Changing a minibinder against an Aeromonas fimbrial protein

The target, a fimbrial protein from Aeromonas or possibly one domain of it: MTSSEYIIKHIAFWFGMLLIGSNSSIAIAAEASATVEIRATFIAPTCELSAPSSVMLKPMRRGDNTVNDPFDIQVNCTSPSNTSVYAELIGGQLNSGSTTVALMNMLDGSSPPSSNRVLFSLQDPKNGDITLNGDTGTVFCGGTNSRTCTLEPKTRVPSNAQLGLVSSVIRFNIRYEG

The starting design, a 78-residue minibinder: GFTQKQLDDLADLVKDYMYELLKPKYAAKYPGDAPFTKDTVTVEVVADKNEDGKPALDITITLNVNPYARVEIKGYVQ

Here is the predicted structure of the unmutated complex.
Amino acid sequence: MTSSEYIIKHIAFWFGMLLIGSNSSIAIAAEASATVEIRATFIAPTCELSAPSSVMLKPMRRGDNTVNDPFDIQVNCTSPSNTSVYAELIGGQLNSGSTTVALMNMLDGSSPPSSNRVLFSLQDPKNGDITLNGDTGTVFCGGTNSRTCTLEPKTRVPSNAQLGLVSSVIRFNIRYEG
Amino acid sequence: GFTQKQLDDLADLVKDYMYELLKPKYAAKYPGDAPFTKDTVTVEVVADKNEDGKPALDITITLNVNPYARVEIKGYVQ
């Protein structure tokens, strides 16, 4: 059931209760039927993002430089809208002085020095490395229609990298262009 | 007719209902992110007349959400 159909049904229920209690003088005449047309408009974002909740990188070894299997971000629009996407690293930290390269977190909760951490970036094949600092002025995946944008994770594993499970968490946001 | 207080009270009821209805759907789609609050849903109720001149209530429900996606990139250093 779509949200619009569900909303309309429940709004009609609430309106019936309001009409019963709205006026004591009209309530005496409330045995007379009073018909009120209910017209509902639902305004929601015209585009939404869809992406995998997690992506598994290829197994990594110390000294590796890897372009990993790509994953897709889908911009799904109900009507044409001039939009772009920007990204923010919300799990991990940007490497010092970088807006595109993250230091991956150890999932065991340890905090090794930056020199022992896997370096992570995302590449848009058309525009190069994606900015991960949440800057709304640095965007990718621009368009007006529903579309798929493919990103390639890149990793660099230092020769003395700490072993174990690692992660980074990225939030992708839609920016509506004026 | 409806008083402004009645229209506002109805808008609040619709807002509360929509908030409770949508909160779990929002949480499922955007886990761990900016909270879904009552301010995320705005409702306006306006008394009007339809094309036949009969009473109508116009209800506008706006979702004030910024669509996003969260992706966890995982790996294993061996």

The site is largely a set of strand edges. The binder's second strand pairs with the target backbone from Glu37 to Ile43, while its third runs between target segments Ser53 to Met60 and Gly164 to Phe172. Target Arg39, Glu48 and Arg171 offer charged partners, and a helical stretch of the target lies alongside. Below, residues belong to the binder unless marked as the target's.

All structures and effects on binding here are computational calls from a structure prediction model, not measurements.

1. What does Gly75Ala do in the third strand? Prediction: the modelled interface is essentially unchanged. Glycine and alanine both hydrogen bond to target Val166 through the backbone. The added methyl group touches target Leu57 and Met60, but Val77 loses its own contact with target Met60, so gains and losses may cancel. The starting design remains the incumbent, the best design so far.

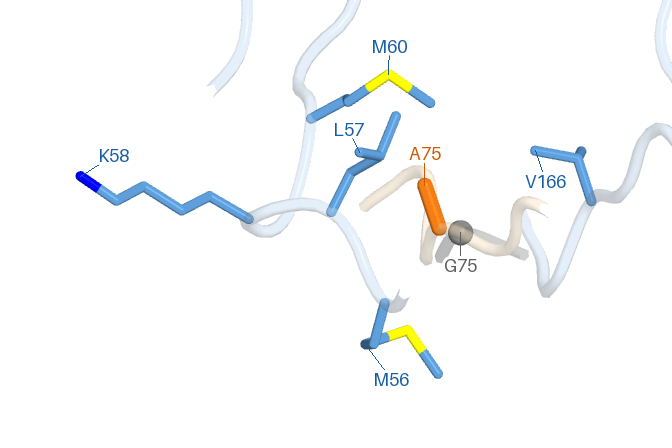
Gly75Ala near target Leu57, Met60 and Val166, with the old side chain in gray, the new one in orange and target residues in blue. Only one of the repeated predictions is pictured each time, with dashes for its possible hydrogen bonds; the text counts only contacts that most of the models share.

2. How does Tyr68Trp fare in the loop before the third strand? Prediction: the modelled interaction gets stronger. Tryptophan rests against target Arg171 and Asn173, just as tyrosine does. Its broader ring may cover them more fully, though no new contact explains the gain. This variant becomes the incumbent.

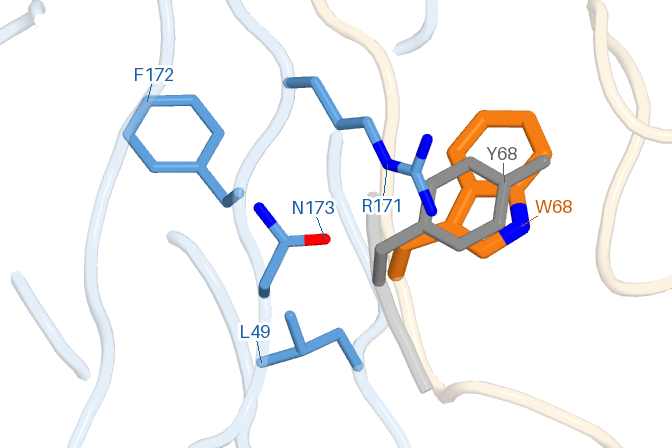
Tyr68Trp with target Leu49, Arg171, Phe172 and Asn173.

3. What follows from Lys29Gly/Asp33Ala/Glu72Lys/Lys74Arg? Prediction: the modelled interface deteriorates. In the loop after the binder's helix, Gly29 cannot keep lysine's salt bridge to target Glu48, and Ala33 loses a faint contact with target Ile90. Third-strand positions 72 and 74 keep their backbone pairing. The missing salt bridge is a plausible cost, even though Asn66 now hydrogen bonds to target Glu48, but no single change can be blamed. The incumbent stays.

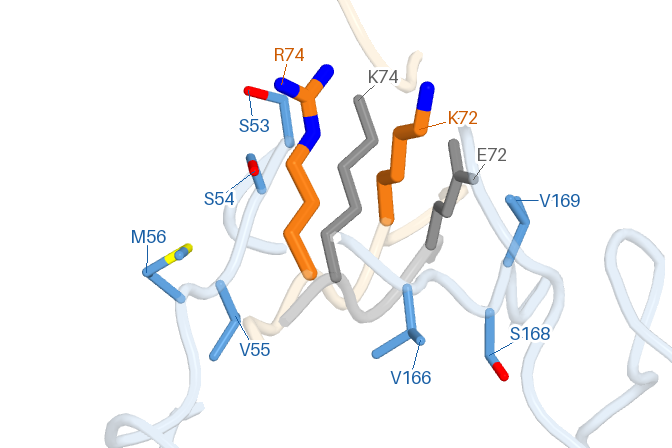
Glu72Lys and Lys74Arg beside target Ser53, Val55, Val166 and Val169.

4. Does Gln6Asp, in the binder's helix, make a difference? Prediction: this variant is expected to bind more weakly. Neither residue holds a steady contact with the target, yet the salt bridge from Lys29 to target Glu48 disappears. Aspartate generally suits helices less well than glutamine, so the effect may be indirect. The change is dropped.

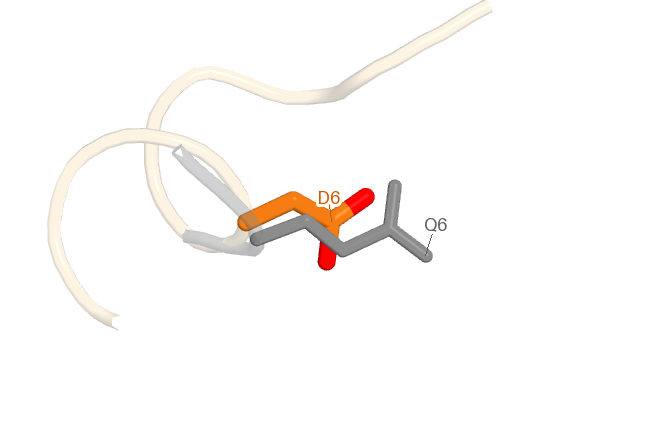
Gln6Asp, with the old binder overlaid on the new pose and no target residue near enough to draw.

5. What happens with Ile61Asp/Ala69Ile/Val71His/Tyr76Arg, all in the pairing strands? Prediction: the modelled interaction gets weaker. Asp61 gives up isoleucine's contact with target Phe42 and hydrogen bonds to target His10. His71 puts a polar ring where valine meets target Phe71 and Phe172. Ile69 reaches more of the target than alanine, while Arg76 loses tyrosine's contact with target Gly164. Backbone pairing survives, so polar groups in greasy surroundings are a reasonable suspect, although this variant does not isolate them. None of it is kept.

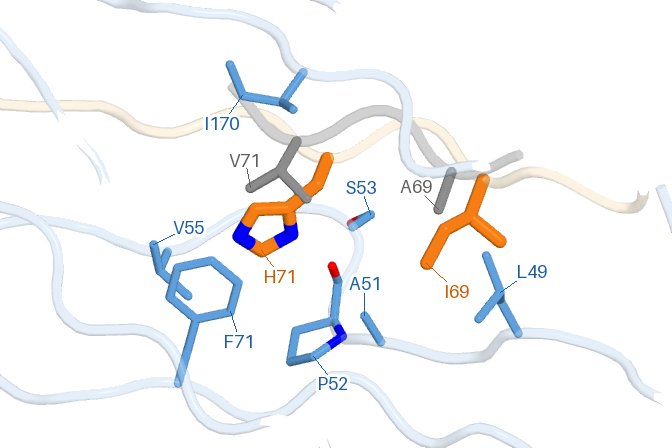
Val71His and Ala69Ile among target Leu49, Pro52, Val55, Phe71 and Ile170.

6. How does Leu21Glu/Pro31Ala/Ala34Glu/Trp68Tyr compare with the incumbent? Prediction: the modelled interface improves. Loop residue 34, previously out of contact, now forms a salt bridge with target Arg171. Glu21 in the helix grazes target Tyr6, position 31 stays clear of the target, and the restored Tyr68 touches target Arg171 but not target Asn173. Leu10, Tyr17 and Met18 also gain contacts with target Phe15, His10 and Ile7, respectively. The new charge pair and the closer helix packing may both contribute. The whole set is carried forward, including the return to tyrosine.

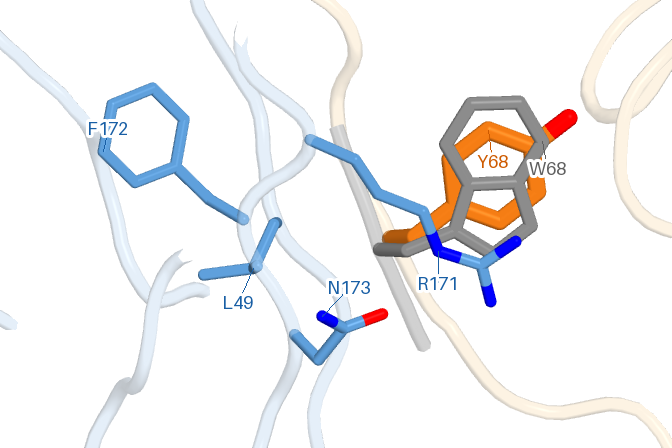
Trp68Tyr next to target Leu49, Arg171, Phe172 and Asn173.

7. What is the effect of Phe2Val/Glu51Ser/Ile61Leu/Asn66Ser? Prediction: the combination is expected to impair binding. Phe2, near the binder's N-terminus, lies against target Phe15, Leu19 and Val36, and the shorter valine loses this hydrophobic patch. Leu61 keeps the strand pairing and the contact with target Phe42, and adds target Ile11. Loop positions 51 and 66 have little or no contact before or after. Losing the aromatic ring seems the likeliest cause, but it is not tested alone. The incumbent stands.

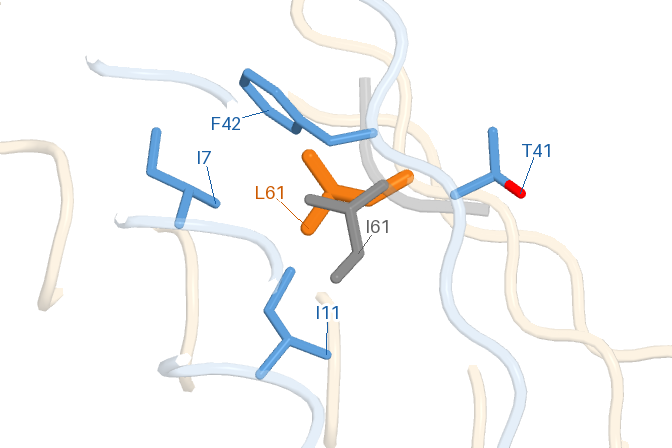
Ile61Leu with target Ile7, Ile11, Thr41 and Phe42.

8. Where does Tyr17Asn/Leu22Tyr/Pro55Ile/Val77Trp lead? Prediction: modelled binding stays about level. Near the C-terminus, Trp77 spreads over target Met60 to Arg62 and Ala161 to Gly164, but lacks the backbone hydrogen bond that Val77 makes to target Gly164. In the helix, Asn17 touches target Trp14 and gives up tyrosine's hydrogen bonds to target Tyr6 and His10. Positions 22 and 55 keep their partners. Extra surface may be offsetting lost hydrogen bonds, and the variant is not adopted.

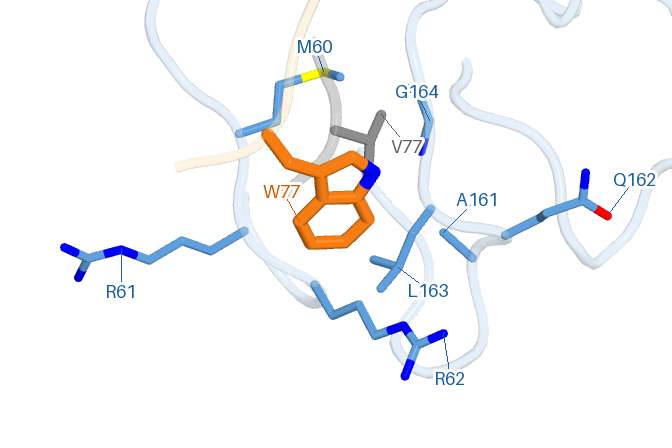
Val77Trp amid target Met60, Arg61, Arg62, Leu163 and Gly164.

9. What about Gly32Gln, in the loop after the helix? Prediction: this variant is expected to bind more tightly. Neither residue steadily touches the target, but nearby Tyr30 gains a hydrogen bond to target Glu48, while Arg70 loses contact with target Val169. Replacing a flexible glycine may settle the loop in a useful shape, an inference the contacts cannot confirm. This is the new incumbent.

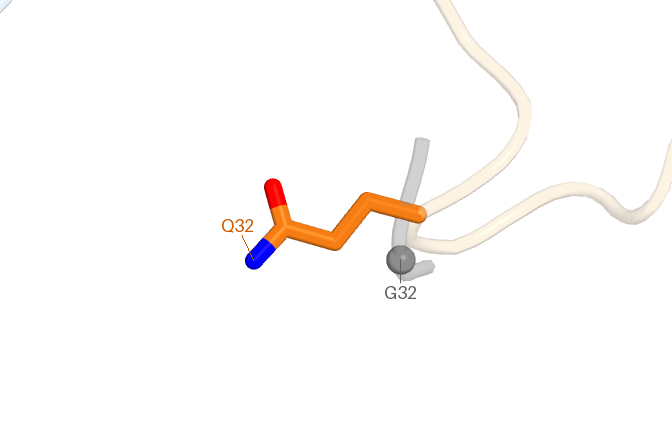
Gly32Gln, with no target residue close enough to show.

10. How does the design respond to Gln6His/Ala69Trp/Gly75Ile/Tyr76Trp? Prediction: the modelled interface deteriorates. In the third strand, Trp69 adds hydrogen bonds to the backbone of target Ala51 and Pro52, and Ile75 reaches target Leu57, Met60, Met104 and Thr155. Trp76 keeps tyrosine's partners. The losses look small: position 6 no longer brushes target Ser22, Glu72 leaves target Ser54, and Val77 leaves target Met60. The contacts alone do not explain the result, though so much bulk may strain the strand's fit. The changes are discarded.

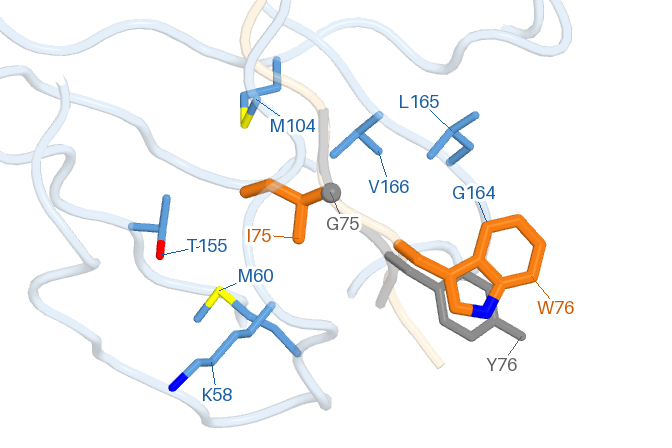
Gly75Ile and Tyr76Trp with target Met60, Met104, Thr155, Leu165 and Val166.

11. Does Val14Ile matter in the helix? Prediction: the modelled interaction is about as strong as before. Valine touches target Ile11, whereas isoleucine, despite its extra carbon, makes no consistent contact. That suggests this particular contact contributes little. Val14 stays.

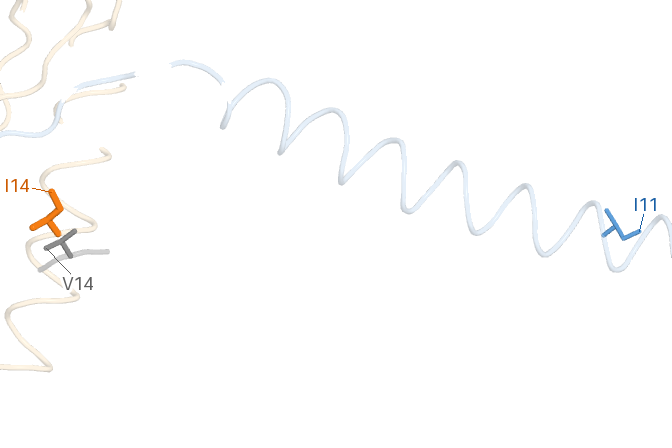
Val14Ile and target Ile11.

12. What does Arg70Tyr bring to the third strand? Prediction: the change is expected to impair binding. Both side chains lie against target Ile90. Tyrosine also meets target Arg171, and Pro67 regains a backbone hydrogen bond to target Ile174. These gains do not account for the outcome; arginine's charge or flexibility may matter in ways the contacts miss. The incumbent keeps Arg70.

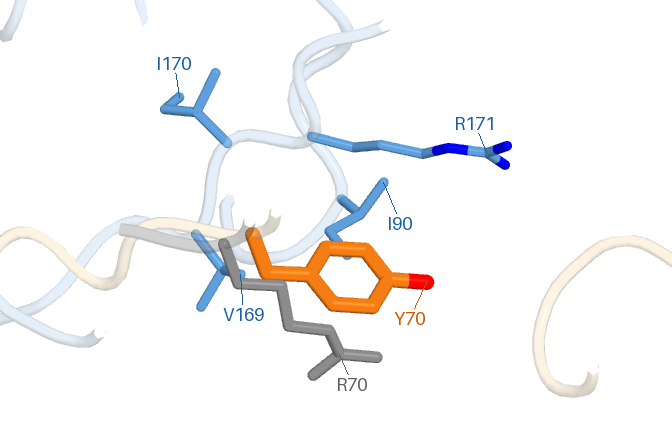
Arg70Tyr near target Ile90, Val169, Ile170 and Arg171.

13. How does Asp48Glu play out in the first strand? Prediction: the modelled interface holds steady. Aspartate forms a salt bridge with target Arg39, while the longer glutamate only skims that residue. The bridge therefore seems dispensable, at least while a negative charge remains nearby. Asp48 is retained.

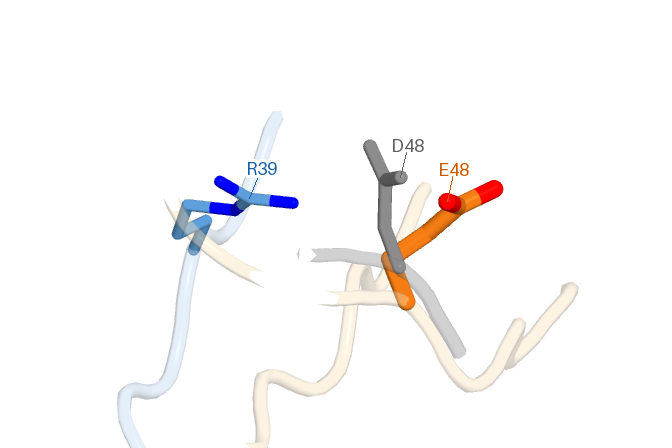
Asp48Glu beside target Arg39.

14. What comes of Asp58Trp in the second strand? Prediction: the modelled interaction gets weaker. Tryptophan lies against target Arg39 in place of aspartate's salt bridge. Asp48 loses its bridge to the same arginine, although Glu51 gains one. Since the previous variant tolerates losing the Asp48 bridge, the likelier cost is the missing charge or added bulk at position 58. The incumbent is unchanged.

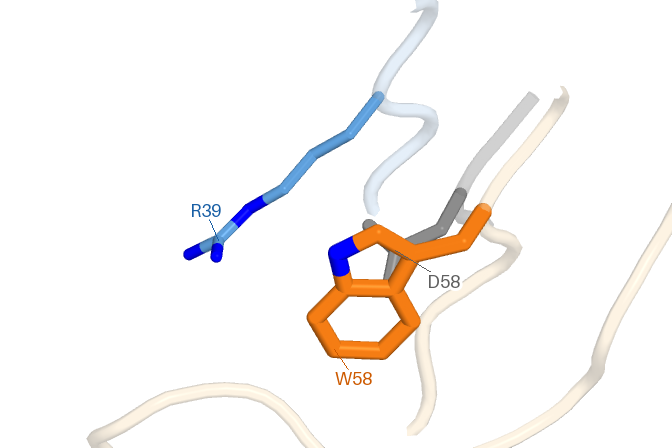
Asp58Trp beside target Arg39.

15. What does Lys74Thr do in the third strand? Prediction: computed binding is much the same. Both residues pair with target Val55 and Leu57 through the backbone, which probably explains why the side chain can vary. Elsewhere, Leu10 loses its packing against target Phe15, and Tyr17 against target His10 and Trp14, with no clear net cost. The change is not carried forward.

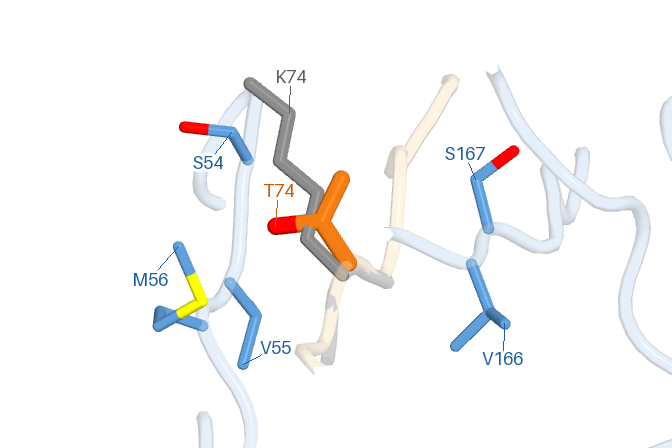
Lys74Thr with target Ser54, Val55, Met56, Val166 and Ser167.

The best design overall is variant 9, which is predicted to bind far better than the start and has a confidently modelled interface. It differs from the start by Leu21Glu/Pro31Ala/Gly32Gln/Ala34Glu.

Its sequence: GFTQKQLDDLADLVKDYMYEELKPKYAAKYAQDEPFTKDTVTVEVVADKNEDGKPALDITITLNVNPYARVEIKGYVQ

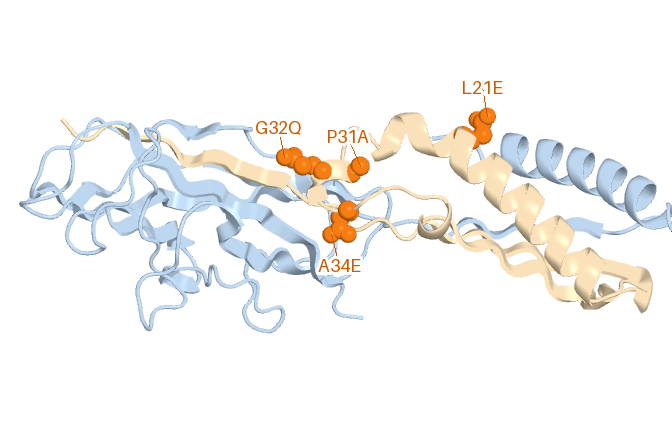
The whole final complex, with the target in pale blue, the binder in pale orange and side chains that differ from the start as orange spheres.

What does this target want from a binder? The predictions favor backbone pairing as the foundation: binder residues 55 to 63 along target Glu37 to Ile43, and residues 69 to 78 between the flanking target segments. Hydrophobic side chains fill in around it, with Ile61 and Leu63 at target Phe42, and Val71 and Ile73 at target Phe71. An aromatic Phe2 covers target Leu19 and Val36. The binder's helix adds further packing, though some of its individual contacts appear expendable.

Around that core, the predictions favor complementary polar partners: Asp58 for target Arg39, Asp33 and Glu34 for target Arg171, and Lys29 and Tyr30 for target Glu48. Most retained changes lie in the loop after the helix, where glutamine is preferred to glycine at 32 without touching the target. The predictions argue against aspartate at 6, tryptophan at 58 and tyrosine at 70. Less certainly, because the evidence comes from combined changes, they discourage shrinking Phe2, removing Lys29, placing polar residues at 61 and 71, and loading the third strand with bulky side chains, even when that adds contacts.